The target is a protein from Halobacteria that contains a helix-turn-helix (HTH) domain, and the sequence here may be just one domain of it. The site spans a helical face, neighbouring strands and several glycine-containing loops.

Target sequence: MGNPERDNETGKFTVKYPREDFLEAIRKNGGMAGTSDIAESIGVIRETAYKKLKRMEEDGEVNSQRVGNSLVWTIEGHSEE

Starting nanobody: QVQLVESGGGLVQAGGSLRLSCAASGSTLPIAITGWYRQAPGKQRELVAVINSVGKAYYADSVEGRSTISSDNAKNTVYLQLSSLKPEDTAVYYCNAGLYVSPNSYRMLDYWGQGTQVTVSS

Here is the predicted structure of the unmutated complex.
């Protein structure tokens, strides 16, 4: 069983950005967004957004892709091969 | 059943231009993102350009300054304009689109077209 109430030690001050907020930030930025744009939408510094997005990628919720000089994030899709 | 249909490929001389089209059919849900990829013989498929639903576009270094990706929402179609074409642009170009599974879902389903051949000759 997941434990959202135990995902922070200090209570409400350290867990204000659940994963759904990041998914919504990507969605509101047109379904694909750079790390900096997501960070701005959430109100966190880029490093914080990057670390959270990497954990979400590890869990299969988002994908990252380098396009030119940008690292962009999309919500994980399903495709039939 | 969603289908992506690419068109606009063909044979073109070096220095020329082509406009590729990717038309989506079979869904009432909007396309969230569209990407163009290409694969030359013996090479891995590479991203060329991608555009999101608010019109922000990103380009691979190999086509930066020589390509424009755009959308026509009325036609449910995304375009890739290629200019100053070189023989190294010869490849099969594939459209990839992500559509939301429902209006309130974060999940996308990815769809691929069958590809359109671009051949650049001197």
């Amino acid at each position: 069983m997941g434990n959202p109430e135990r995902d922070n030690e200090t209570g409400k001050f350290t867990v204000k950005y659940p994963r759904e907020d990041f998914l919504e930030a990507i969605r509101k930025n047109g379904g694909m967004a750079g790390t900096s744009d997501i960070a701005e939408s959430i109100g966190v510094i880029r490093e914080t957004a990057y670390k959270k997005l990497k954990r979400m990628e590890e869990d299969g919720e988002v994908n990252s892709q380098r396009v030119g000089n940008s690292l962009v994030w999309t919500i994980e899709g399903h495709s039939e091969e | 059943q969603v289908q992506l249909v690419e068109s606009g490929g063909g044979l073109v001389q070096a220095g020329g231009s082509l406009r590729l089209s990717c038309a989506a059919s079979g869904s009432t849900l909007p396309i969230a993102i569209t990407g163009w990829y290409r694969q030359a013989p013996g090479k891995q498929r590479e991203l060329v350009a991608v555009i999101n639903s608010v019109g922000k576009a990103y380009y691979a270094d190999s086509v930066e300054g020589r390509s424009t990706i755009s959308s026509d929402n009325a036609k449910n179609t995304v375009y890739l304009q290629l200019s100053s074409l070189k023989p190294e642009d010869t490849a099969v170009y594939y459209c990839n689109a992500g559509l939301y599974v429902s209006p309130n879902s974060y999940r996308m389903l990815d769809y691929w077209g069958q590809g359109t051949q671009v051949t650049v000759s001197s």

Residues are numbered sequentially along each chain, not by an antibody scheme. Structures and outcomes alike are computed rather than measured, with each mutant judged by how a prediction model scores its interface.

At the start, the nanobody's CDR2 loop holds the target's Asn29 to Met32 stretch and lays Tyr58 across the strands. CDR3 rests on the helix around target Arg27 and pairs with the backbone of target His78. Each mutant is built on, and compared with, the best design so far, called the template.

What does Tyr58Gln/Tyr100His do to the starting design?

Result: It is expected to hurt badly. Tyr58 in CDR2 covered target Met32, Val67, Ser70 and Val72, while Tyr100 in CDR3 leaned on target Arg27. With smaller polar residues at both positions, the model cannot place the nanobody reliably.

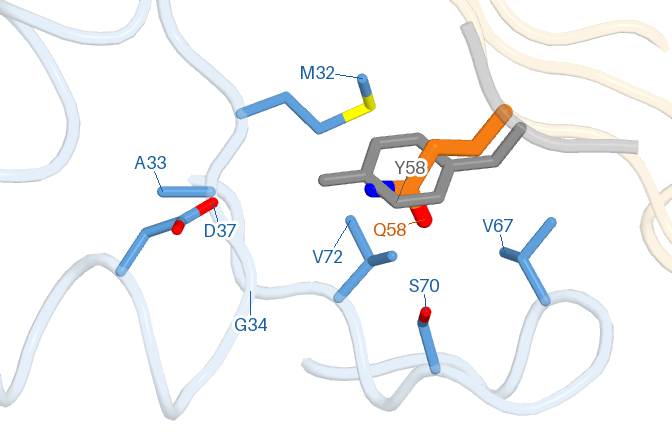
Tyr58Gln, with the old side chain in gray, the new one in orange, and target residues including Met32, Val67 and Val72 in blue. Each close-up shows one of several predicted models, with close polar atoms joined by dashes; the discussion ignores those that don't recur across predictions.

How does Tyr58Thr/Asn104Leu fare?

Result: This mutant is inferior by the score. Of the tyrosine's target partners, threonine reaches only Val67, and that lost coverage may be the cost. Position 104 in CDR3 only grazes target Arg27 with either side chain.

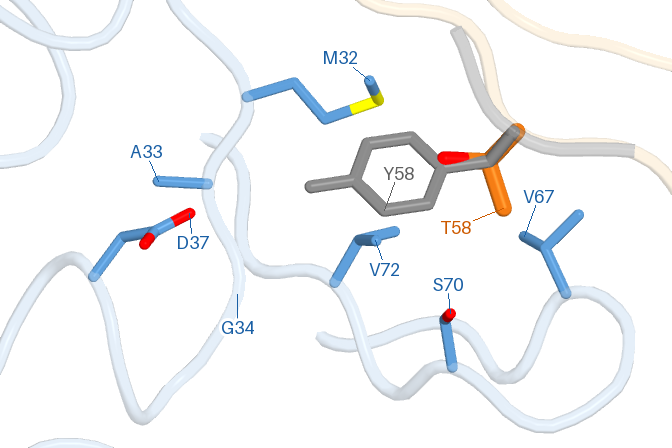
Tyr58Thr beside target Met32, Val67, Ser70 and Val72.

What about Ser53Tyr/Tyr58Met, both in CDR2?

Result: The score rates it far inferior. Ser53 sat against target Gly30 and hydrogen-bonded to its backbone, a close fit that a ring may disturb. No dependable pose emerges, so the blame cannot be divided.

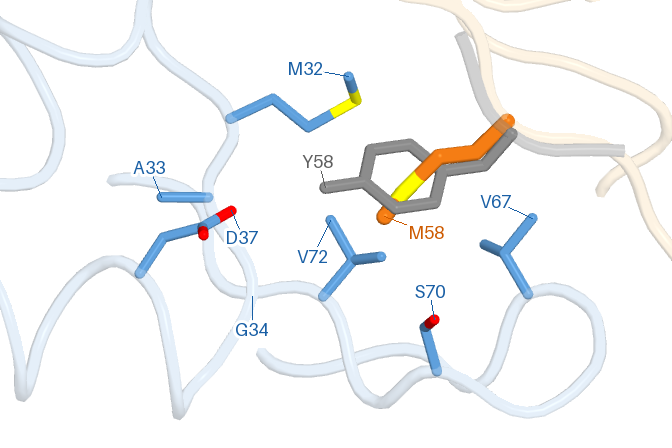
Tyr58Met with target Met32, Val67 and Val72.

Where does Ile51Leu/Tyr58Asn land?

Result: About level with the template, which stays. Asn58 gives up target Met32 and Val72 but keeps Val67 and hydrogen-bonds to Ser70, so a polar bond may offset the lost packing. Position 51 in CDR2 loses only a faint touch on target Met32.

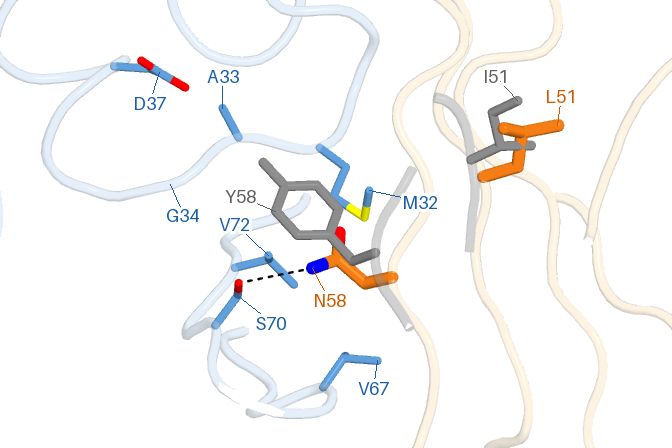
Ile51Leu/Tyr58Asn near target Met32, Val67 and Ser70.

What follows from Ser53Tyr/Asp110Gly?

Result: The pair is expected to hurt. Tyr53 loses the serine's hydrogen bonds to target Gly30, and Gly110 in CDR3 lets go of the target's His78 backbone. CDR3 also sheds contacts with Leu23 and Arg27 on the target helix.

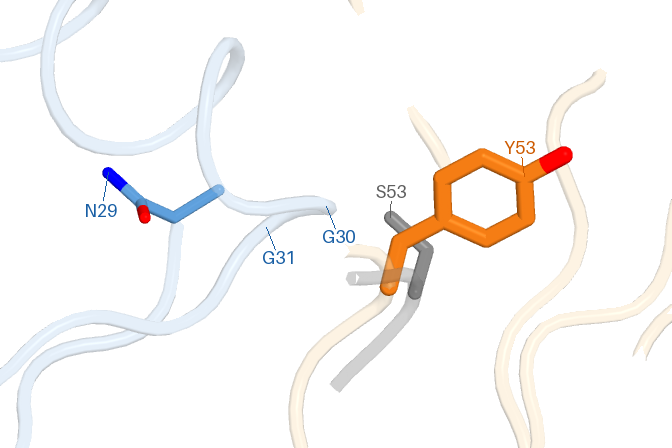
Ser53Tyr at target Asn29, Gly30 and Gly31.

How does Val54Lys/Tyr58Asn compare?

Result: It is superior by the score and becomes the template. Lys54 in CDR2 still rests on target Gly30 and adds a hydrogen bond to the backbone of target Lys28, something valine's side chain cannot offer. Asn58 again bonds to target Ser70. Its earlier neutral showing hints that the lysine matters, though neither substitution is tested alone.

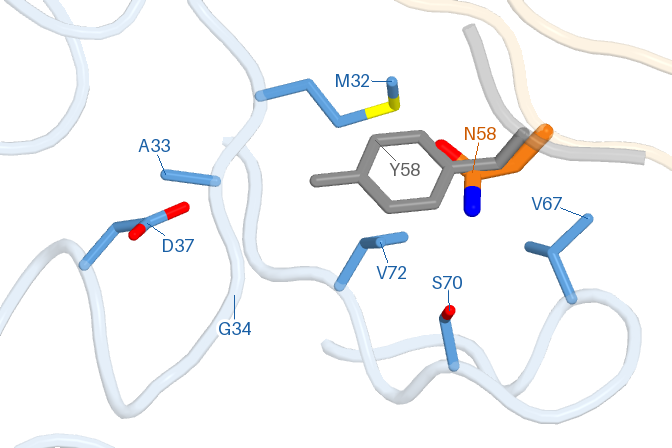
Tyr58Asn facing target Val67, Ser70 and Val72.

What happens with Ala32Leu/Ser53Asp/Tyr100Gly?

Result: These substitutions are expected to hurt severely, and the model finds no trustworthy pose. Ala32 in CDR1 only skimmed target Gly30 and Gly31. Extra bulk there, a negative charge beside the target's Gly30 backbone and the loss of the ring on target Arg27 could each contribute.

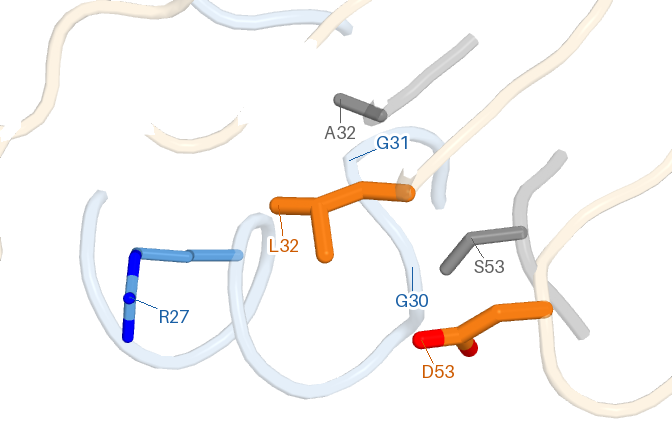
Ala32Leu/Ser53Asp near target Arg27, Gly30 and Gly31.

What is the effect of Lys56Arg/Tyr59Ala in CDR2?

Result: The score is essentially unchanged, and neither substitution is kept. Arg56 lies more fully against target Met32 and forms a salt bridge with target Asp37. Position 59 bonds to target Gly68 through its backbone, which alanine preserves. The contacts do not explain why the added bridge brings no net gain.

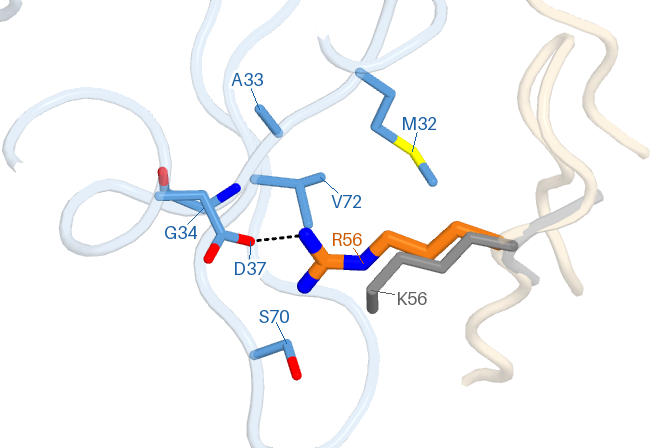
Lys56Arg beside target Met32 and Asp37.

How does Asn58Tyr/Tyr106Val/Asp110Ala turn out?

Result: Inferior to the template by the score. Tyr58 regains its broad packing, but the hydrogen bonds to target Ser70 and Gly68 go. In CDR3, Tyr106 spanned target Glu20, Leu23, Glu24 and Arg27, whereas the shorter valine reaches only Arg27. Ala110 loses hold of target Gly77 and His78.

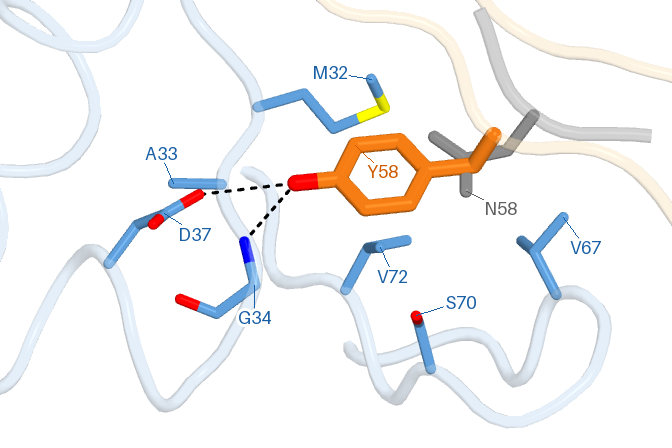
Asn58Tyr among target Met32, Val67, Ser70 and Val72.

What comes of Tyr100Trp/Met108Leu in CDR3?

Result: The pair is expected to help, and both substitutions join the template. Tryptophan's larger ring keeps target Arg27 and extends to Ile75. Leu108 retains methionine's contact with target Ile75 and its backbone bond to target His78. Together they plausibly bury the hydrophobic isoleucine more completely.

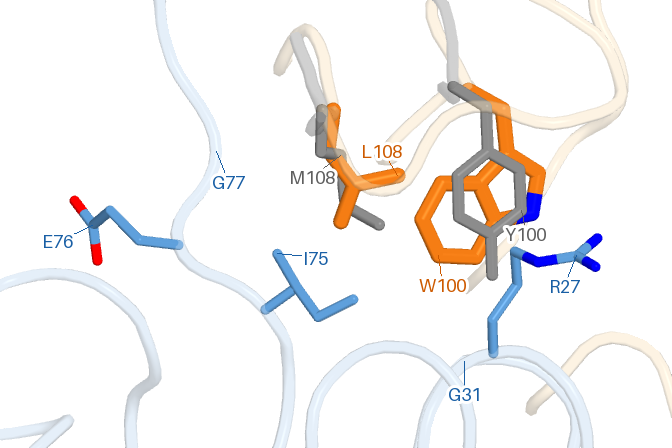
Tyr100Trp/Met108Leu around target Arg27, Ile75 and Gly77.

And Gly98Tyr/Val101Ala/Asp110Gly, in the same loop?

Result: By the score this mutant is superior, so all three are carried forward. Tyr98 settles on target Gly77, where glycine had no lasting contact. Gly110 pairs its backbone with target Glu80 as well as His78, while position 101 stays clear of the target. Gly110 lost its contact when paired with Ser53Tyr, so its value seems to depend on the rest of the binder.

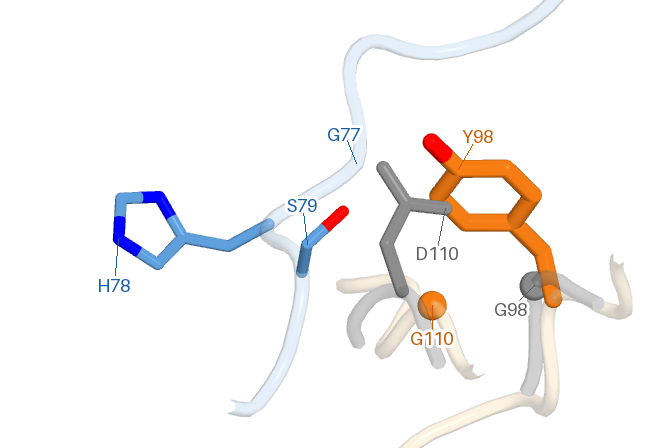
Gly98Tyr/Asp110Gly alongside target Gly77, His78 and Ser79.

What does Ser53Trp/Tyr59Arg bring?

Result: A mutant that is far inferior by the score. The backbone pairings with target Gly30 and Gly68 survive, but the serine hydroxyl's bond to Gly30 is gone. That loss may contribute, though the contacts hardly account for so large a drop.

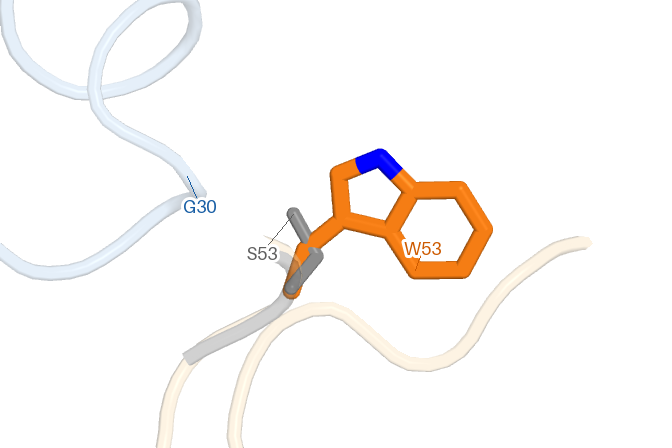
Ser53Trp next to target Gly30.

How does the design respond to Lys56Phe/Pro103Gln?

Result: The change is expected to hurt. In this template Lys56 forms a salt bridge with target Asp37, which uncharged phenylalanine cannot replace, and the ring merely brushes target Met32. Gln103 in CDR3 keeps proline's backbone bond to target Arg27, making the lost bridge the likelier cause.

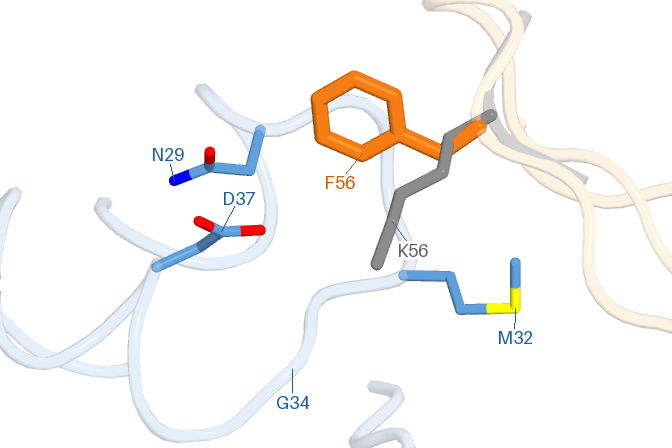
Lys56Phe near target Met32 and Asp37.

Where does Ser53Asn/Asn58Tyr/Leu108Met stand?

Result: The score marks it as inferior. Asn53 keeps the backbone pairing with target Gly30 but lacks serine's additional bond. Tyr58 trades the hydrogen bond to target Ser70 for packing, and its neighbour Tyr59 loses target Gly68. Met108 makes the same contacts as leucine, which points toward the CDR2 substitutions.

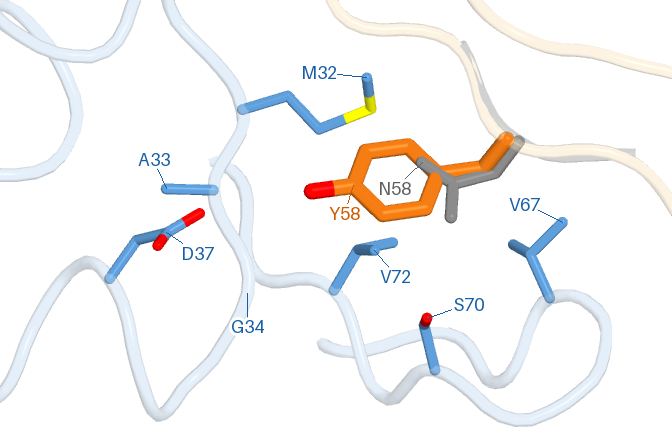
Asn58Tyr with target Met32, Val67, Ser70 and Val72.

What about Tyr106Phe/Leu108Lys?

Result: Together they are expected to hurt. Phe106 covers the same surface but has no hydroxyl to bond with target Glu24. Lys108 hydrogen-bonds to the backbone of target Ile75 instead of packing against that residue, perhaps a poor exchange at a hydrophobic spot.

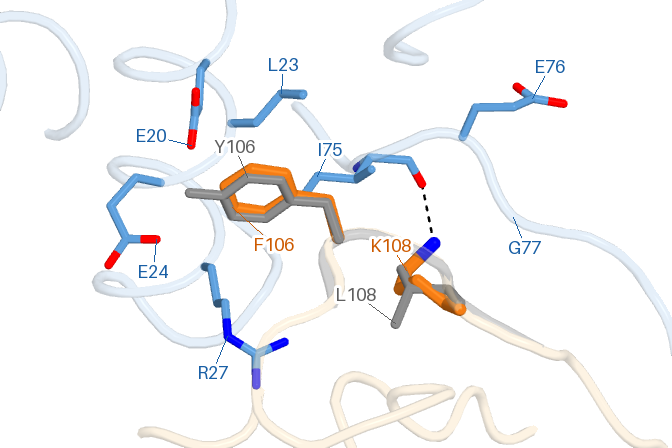
Tyr106Phe/Leu108Lys by target Leu23, Glu24, Arg27 and Ile75.

How does Asn52Gly/Asn104Arg do?

Result: It comes out inferior by the score. Asn52 in CDR2 hydrogen-bonded to the backbone of target Asn29 and Met32, and glycine leaves that loop almost untouched. Position 104 remains at the fringe of target Arg27, so the missing amide at 52 is the more plausible cause.

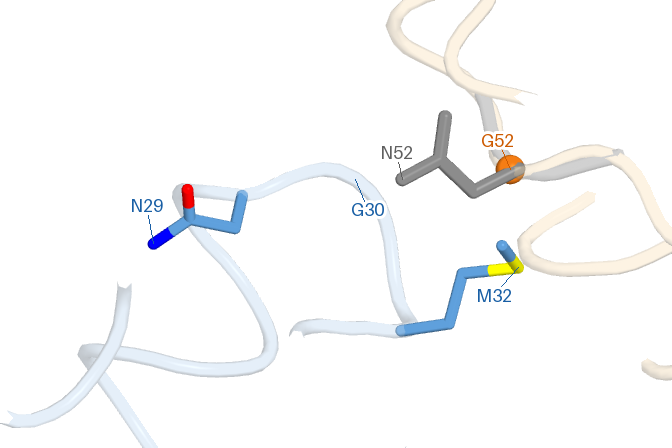
Asn52Gly at target Asn29, Gly30 and Met32.

What if Asn58Tyr/Trp100Tyr restores two starting residues?

Result: The reversal is expected to hurt. Tyr100 keeps target Arg27 but no longer reaches Ile75. Tyr58 packs more widely at the price of the bond to target Ser70, and the binder's Val50 loses target Val67.

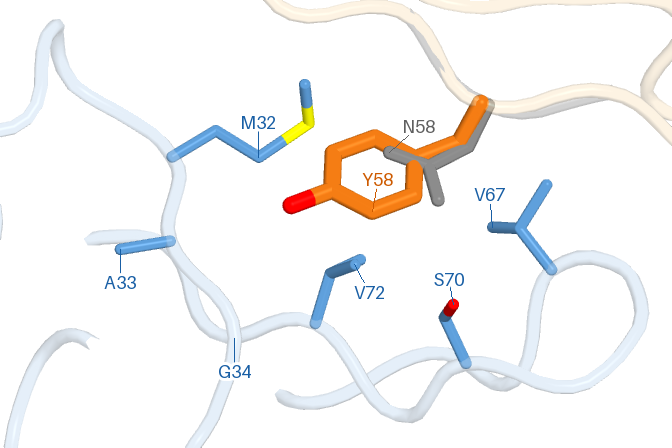
Asn58Tyr beside target Met32, Val67 and Ser70.

What is the outcome of Ile51Leu/Asn52Trp?

Result: It is inferior by a wide margin on the score. The nanobody adopts a different pose, with Trp52 lying on target Met32, Ala33, Gly34 and Val72 and the asparagine's hydrogen bonds gone. Leu51 appeared earlier in a neutral mutant, which suggests that the bulky ring is what does not fit.

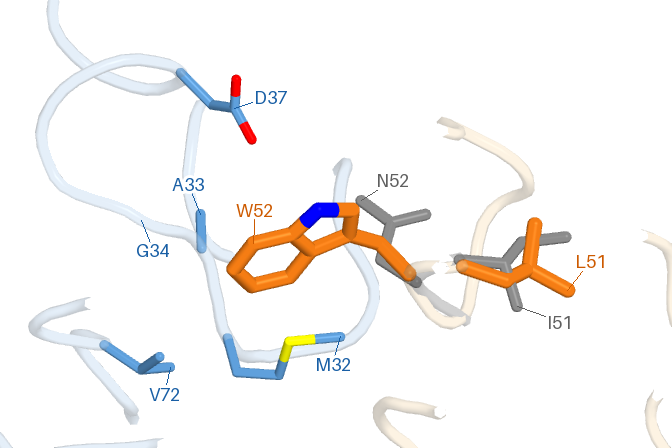
Ile51Leu/Asn52Trp, with the old binder laid onto the new pose, near target Met32, Ala33, Gly34 and Val72.

The best design overall carries Val54Lys/Tyr58Asn/Gly98Tyr/Tyr100Trp/Val101Ala/Met108Leu/Asp110Gly. It is far superior to the start by the score, and its interface is predicted with confidence.

Final nanobody: QVQLVESGGGLVQAGGSLRLSCAASGSTLPIAITGWYRQAPGKQRELVAVINSKGKANYADSVEGRSTISSDNAKNTVYLQLSSLKPEDTAVYYCNAYLWASPNSYRLLGYWGQGTQVTVSS

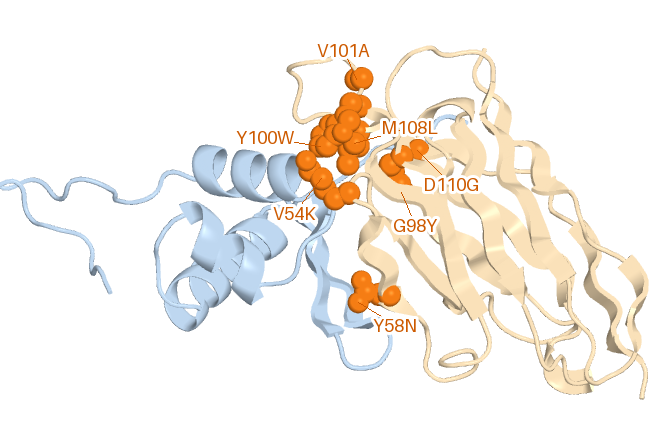
The whole final complex, with the target in pale blue, the binder in pale orange and the side chains that differ from the start as orange spheres.

Against this target, the predictions favor compact polar side chains at key points in CDR2. Asn52 and Ser53 bond to the exposed backbone of the target's Asn29 to Met32 stretch, and Asn58 bonds to target Ser70. Lysine suits position 54 beside target Gly30, and a positive residue at 56 complements target Asp37.

In CDR3 they favor aromatic and hydrophobic coverage: Trp100 and Leu108 around target Ile75, Tyr98 on target Gly77, and Tyr106 along the helix with its hydroxyl on target Glu24. The backbone at 108 and 110 should stay paired with target His78, with Gly110 also reaching target Glu80.

The predictions argue against replacing Asn52 or Ser53, especially with large rings, and against shrinking the aromatics at 100 and 106, removing the charge at 56 or adding one at 108. Because every mutant combines substitutions, each of these preferences is an inference from the overall pattern.